# Mutating a nanobody against a Bacillales DNA-entry nuclease

The target, DNA-entry nuclease from Bacillales (possibly one domain): MSRNSLRKEAPIEYDRIGRMKYHPKFHKNHGKPFSESDLEYLCKFYDVDGAKLIAMALGRTEATVRSKLSNLKKRGLFEYYKSLNKYWV

The starting nanobody, numbered sequentially rather than by an antibody scheme: EVQLVESGGGLVQPGRSLTLSCAASGFSFGDNLRGWYRQAPGKQRELVALIKDDNTFYADSVKGRFTISRDNAKNSIYLQMNSLRPEDTALYYCAKLDTLGEDDDFDDLWYWGQGTQVTVSS

All structures and binding outcomes here are computed, and none is measured.

## L100->S

Q: In the binder's CDR3 loop, L100 rests against target L39. Does L100->S improve recognition?

A: Yes, predicted recognition improves. S100 forms a backbone-to-backbone hydrogen bond with target F34, while binder T99 gains hydrogen bonds to target K68 and Y81. The smaller side chain probably lets the loop settle closer. This variant becomes the template, the base for further mutations.

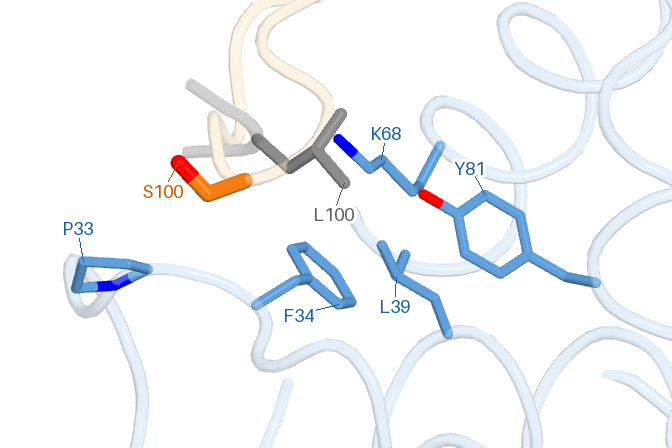
L100->S near target F34, L39, K68 and Y81, with the old side chain gray, the new one orange and target residues blue. Each close-up shows one of several predicted models, with close polar atoms joined by dashes; a bond that most other predictions lack is treated as absent in the text.

## D104->S + F106->G + D107->E

Q: Binder D104's backbone bonds to target N71, F106 contacts target K68, N71 and L72, and D107 forms a salt bridge with target R75. Is this triple mutation tolerated?

A: Yes, with predicted affinity about unchanged, so the template stays. The binder shifts, losing the R75 bridge and its T99 contacts. New interactions, including a salt bridge from binder D108 to target K68, may compensate.

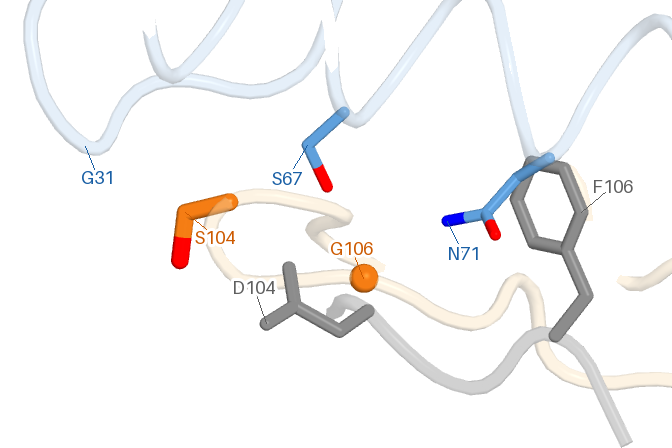
F106->G and D104->S near target G31, S67 and N71, with the old binder overlaid on the new pose.

## E102->D + D108->K + L109->D

Q: Binder E102 pairs with target R60 and contacts G31, F34 and T64, while binder D108 and L109 make no lasting contact. What does changing all three do to affinity?

A: It raises predicted affinity, and all three enter the template. The shorter D102 keeps the R60 salt bridge and the hydrogen bond to G31's backbone, but leaves T64. K108 and D109 remain unengaged. The contacts don't explain the gain, and no single mutation can take credit.

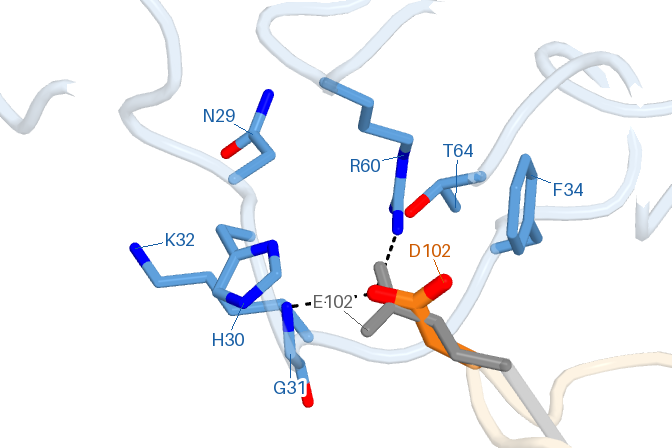
E102->D near target G31, F34, R60 and T64.

## F57->R + T99->L + F106->Y

Q: Binder F57 lies against target E79 and Y80, T99 bonds to target K68 and Y81, and F106 touches target K68, N71, L72, R75 and L77. How does this combination rate?

A: Very harmful, by prediction. The model finds no reliable way to place the binder, so new contacts can't be read or blame divided.

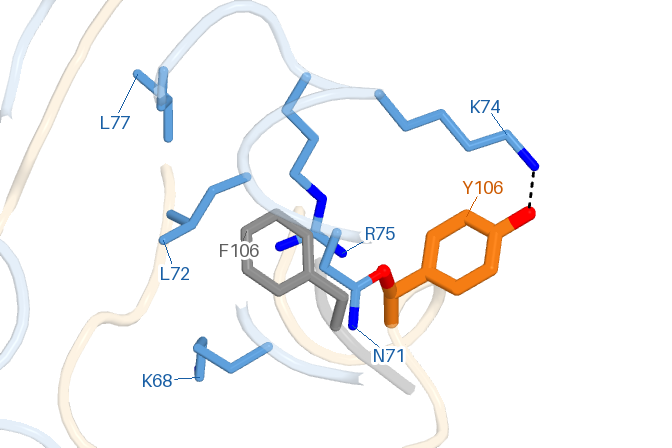
F106->Y near target K68, N71, L72, R75 and L77.

## K52->H

Q: K52, in the binder's CDR2, forms a salt bridge with target E36. Does K52->H improve recognition?

A: No, predicted recognition is essentially unaffected. Histidine, shorter and mostly uncharged, only grazes target E36 and Y80, suggesting that the bridge adds little. The template keeps K52.

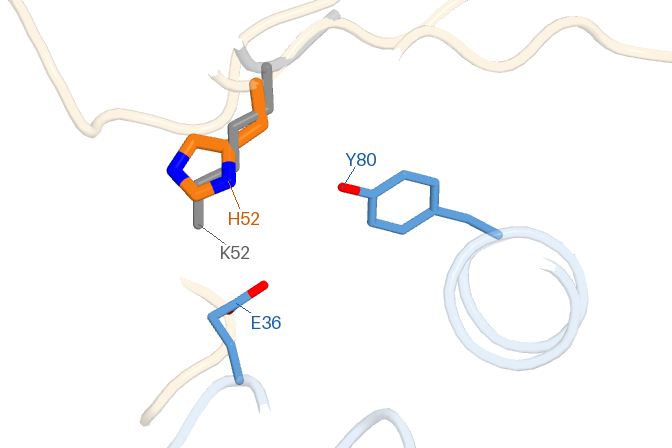
K52->H beside target E36 and Y80.

## F57->Q

Q: The ring of F57, in CDR2, leans on E79 and Y80 of a target helix. Is F57->Q tolerated?

A: Yes, modelled affinity holds level. Glutamine covers both residues, and binder N55 gains contact with Y80, so an aromatic ring seems optional here. The template keeps F57.

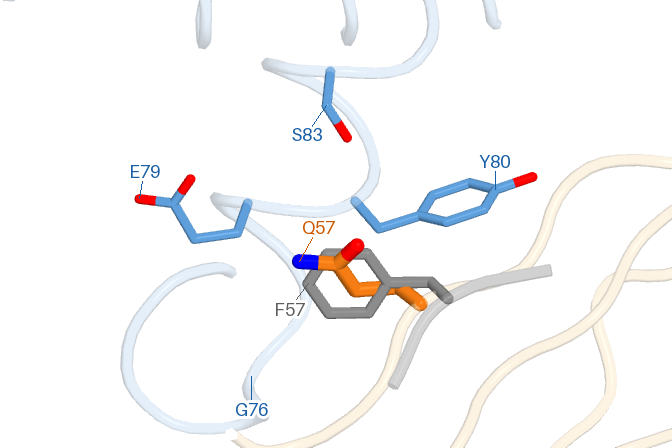
F57->Q beside target E79 and Y80.

## D107->Q

Q: Binder D107 pairs its negative charge with target R75. What does D107->Q do to affinity?

A: It sharply lowers predicted affinity. Neutral glutamine only brushes R75, and binder L97 loses contact with target L77. This salt bridge probably matters in the template's pose, although the earlier variant containing D107->E shifts and manages without it.

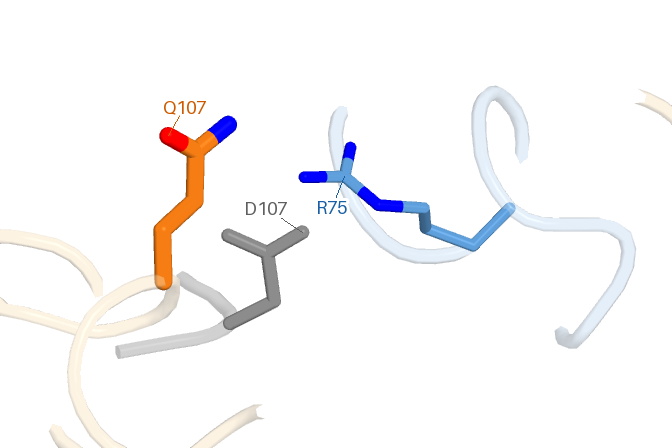
D107->Q beside target R75.

## D104->S

Q: Binder D104 makes only glancing contact with target N71. How does D104->S rate on its own?

A: Most likely neutral, according to the model. Serine touches N71 just as lightly, so the charge appears to contribute little. D104 stays.

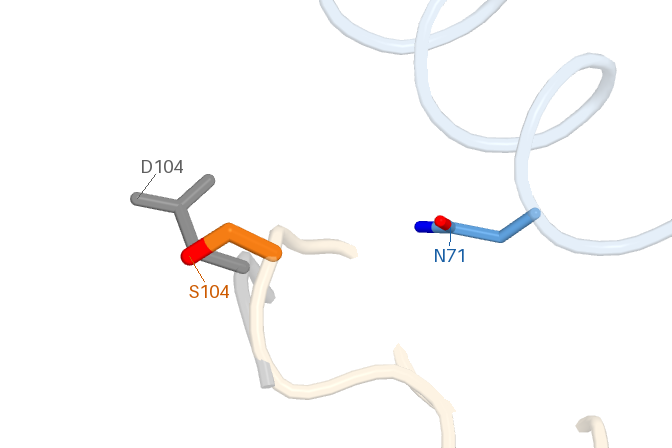
D104->S beside target N71.

## F106->Y

Q: Binder F106 lies across target K68, N71, L72, R75 and L77. Does F106->Y alone improve recognition?

A: No, predicted recognition worsens. Tyrosine holds no stable contact, though binder S100 picks up target P33. The added hydroxyl may be costly to bury against this partly nonpolar patch.

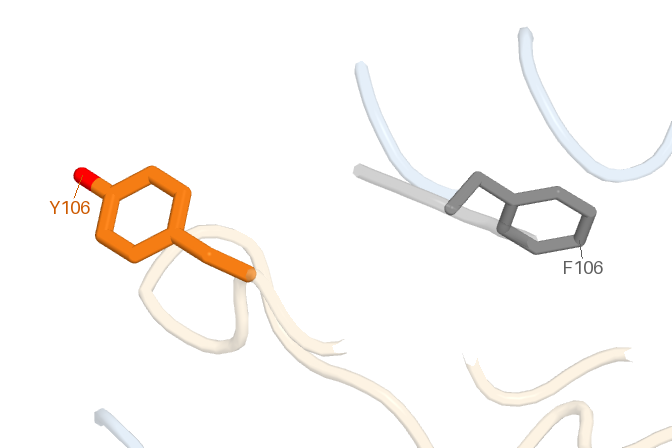
F106->Y, with the old binder overlaid on the new pose and no target residue near enough to draw.

## G101->Q

Q: Binder G101 hydrogen-bonds through its backbone to target K68. Is G101->Q tolerated?

A: No, much of the predicted affinity is lost. The binder moves, Q101 merely skims target P33, and binder T99 loses both hydrogen bonds. The loop probably needs glycine's small size or unusual backbone angles to sit properly.

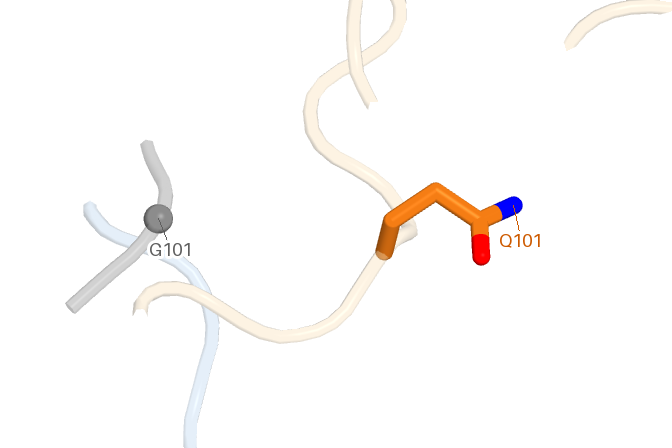
G101->Q, with the old binder superimposed on the new pose and no target residue within drawing range.

## F106->P

Q: Binder F106 covers the target patch between K68 and L77. What does F106->P do to affinity?

A: It greatly lowers computed affinity. Proline contacts only target N71, and binder L97 parts from target L77. Proline's ring restricts the backbone, which may distort CDR3.

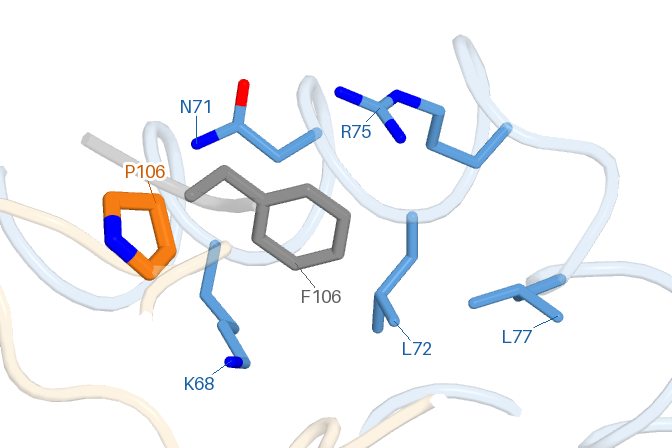
F106->P near target K68, N71, L72, R75 and L77.

## L33->F

Q: L33, in the binder's CDR1, sits against target Y80. How does L33->F rate?

A: Very harmful, the model predicts. Phenylalanine reaches target Y80 and Y81, but binder L50 loses target Y80 and binder L97 loses target L77. The bigger ring likely wedges its neighbors away from the surface.

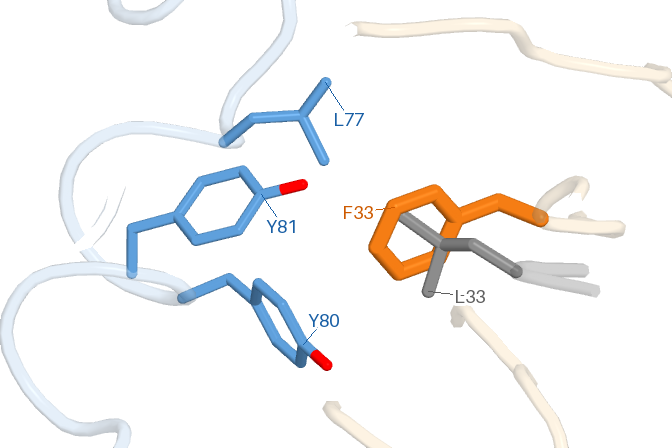
L33->F near target L77, Y80 and Y81.

## T99->I

Q: Binder T99 touches and hydrogen-bonds to target Y81, while its backbone bonds to target K68. Does T99->I improve recognition?

A: No, predicted recognition is far worse. Isoleucine keeps the backbone bond and contacts target L39, L77 and Y81, but the Y81 hydrogen bond disappears. Extra nonpolar contact apparently cannot replace threonine's hydroxyl.

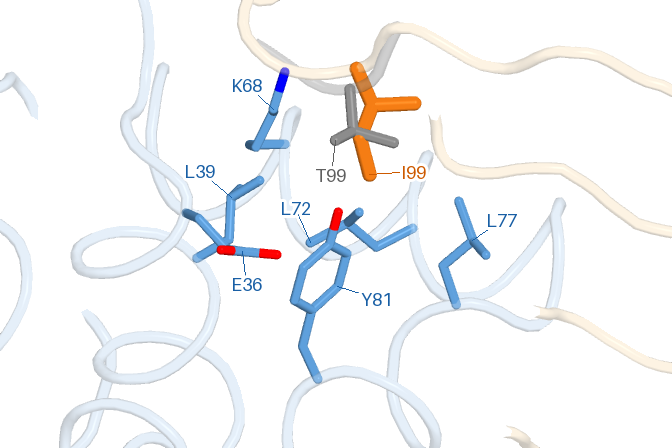
T99->I among target L39, K68, L77 and Y81.

## T99->Y

Q: Is tyrosine tolerated in place of binder T99, which bonds to target K68 and Y81?

A: No, predicted affinity drops steeply. Y99 meets target L39 and L77 but makes neither hydrogen bond, and binder F106 loses target L72. A hydroxyl seems useful here only on a short side chain.

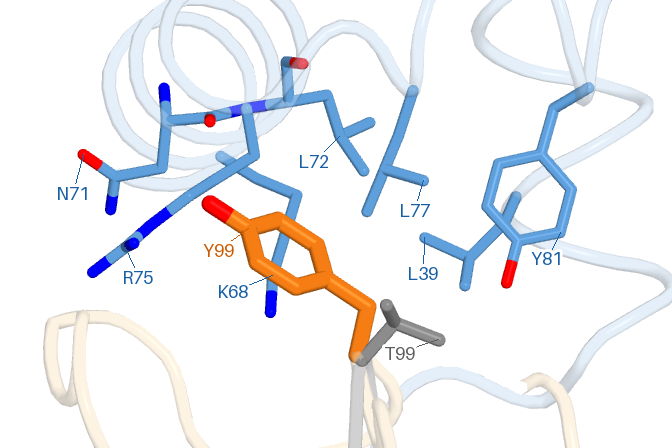
T99->Y among target L39, K68, L72, L77 and Y81.

## L97->D + D102->G + F106->D

Q: Binder L97 touches target L77, D102 engages target G31, F34 and R60, and F106 spans the target patch around L72. What does this trio of mutations do to affinity?

A: It lowers predicted affinity drastically, leaving no dependable model of the complex. Putting two charges at nonpolar contacts while removing a salt bridge could explain this, but the effects can't be separated.

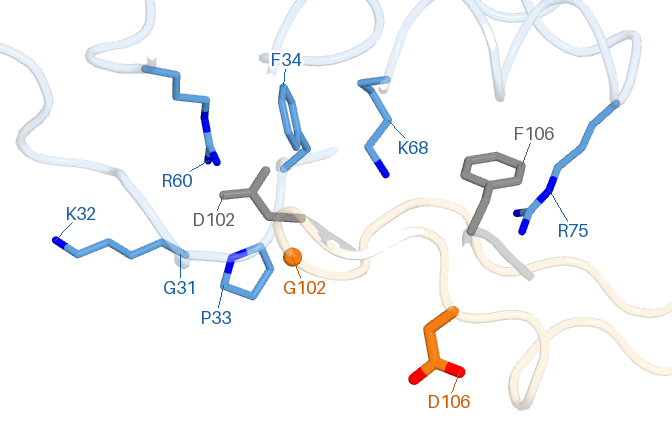
F106->D and D102->G near target G31, F34, R60, K68 and R75.

## L97->I

Q: L97, near the start of CDR3, rests on target L77. How does L97->I rate?

A: Beneficial, by prediction, and it joins the template. I97 hardly touches L77, so direct contact doesn't explain the gain. Isoleucine branches closer to the backbone and might steady the loop's base.

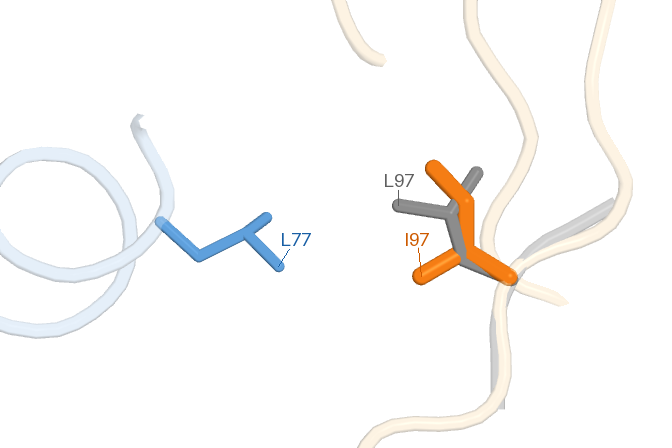
L97->I beside target L77.

## F106->G

Q: Binder F106 still contacts target K68, N71, L72, R75 and L77. Does F106->G improve recognition?

A: No, predicted recognition is about the same, and F106 stays. Glycine scarcely reaches target N71, but binder D104 gains a backbone hydrogen bond to it. The ring therefore looks dispensable. Flexible glycine may allow a compensating adjustment that tyrosine and proline do not.

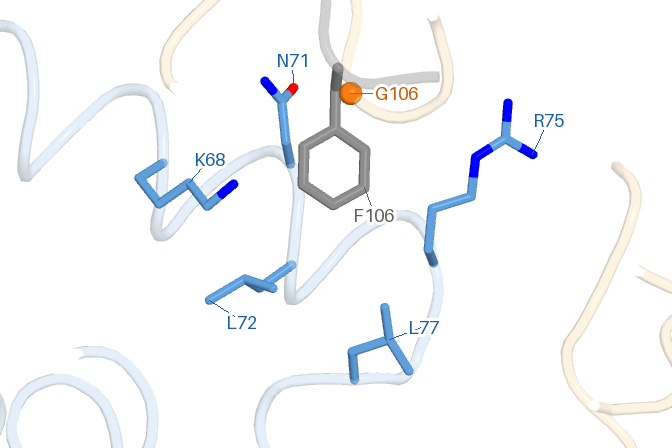
F106->G near target K68, N71, L72, R75 and L77.

## F57->N

Q: Binder F57 contacts target E79 and Y80. Is F57->N tolerated?

A: Yes, with little change in expected affinity, so the template stands. N57 retains only Y80, while binder N55 gains target Y80 and L84, and binder I97 gains target L77. As with glutamine, other residues may make up the difference.

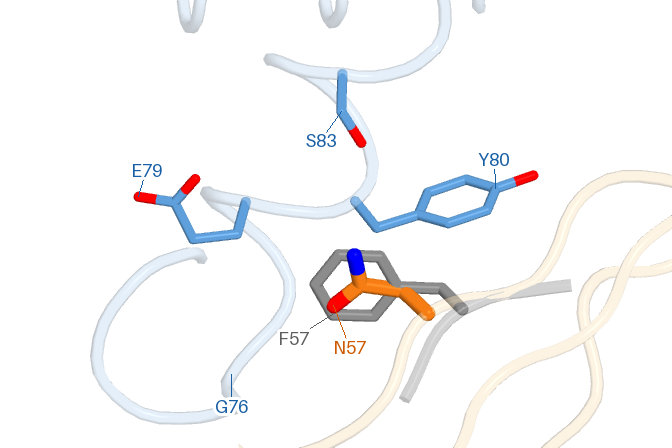
F57->N beside target E79 and Y80.

## S100->A

Q: Binder S100 shares a backbone hydrogen bond with target F34. What does S100->A do to affinity?

A: It leaves predicted affinity about unchanged, and S100 stays. Alanine keeps the same bond, suggesting that serine's advantage over leucine comes from its size rather than its hydroxyl.

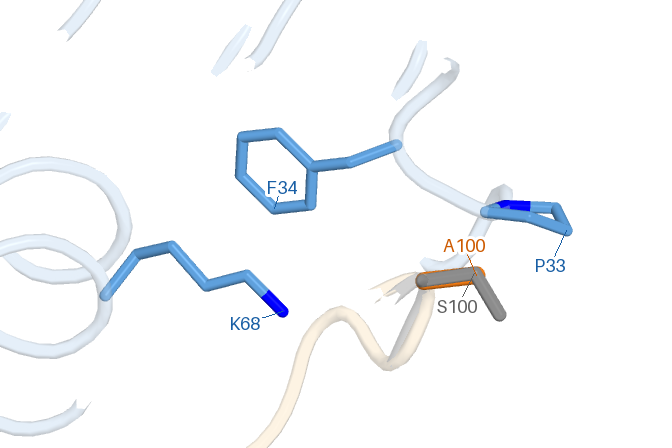
S100->A near target P33, F34 and K68.

## L97->I + L100->S + E102->D + D108->K + L109->D

The best design carries these five mutations and is predicted to bind far better than the starting nanobody, with a confidently modelled interface.

Its sequence: EVQLVESGGGLVQPGRSLTLSCAASGFSFGDNLRGWYRQAPGKQRELVALIKDDNTFYADSVKGRFTISRDNAKNSIYLQMNSLRPEDTALYYCAKIDTSGDDDDFDKDWYWGQGTQVTVSS

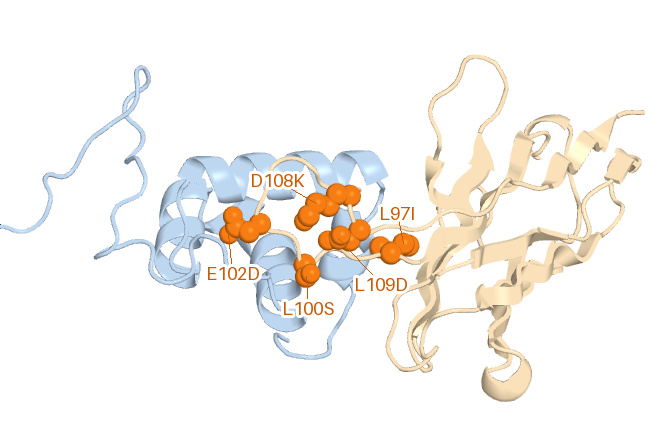
The final complex, with the target pale blue, the binder pale orange and side chains that differ from the start as orange spheres.

## What this target wants from a binder

The predictions favor a close-fitting CDR3. That means threonine at binder position 99 to bond with target Y81, a small residue at 100 whose backbone meets target F34, and glycine at 101 beside target K68. Acidic side chains at 102 and 107 pair with target R60 and R75, with the clearer evidence at 107. Isoleucine is preferred to leucine at 97.

Around them, binder L33, L50 and W110 make nonpolar contacts with the target's L77 and Y80 patch, and framework Y37 bonds to target R75's backbone. Of these, only L33 is tested. Binder positions 52, 57 and 104 accept the polar replacements tried singly, and 106 takes phenylalanine or glycine.

The predictions argue against extra bulk at binder positions 33 and 99 to 101, a neutral glutamine at 107, and tyrosine or proline at 106. A side chain that touches more of this target can still lower predicted affinity when it costs a hydrogen bond or displaces its neighbors.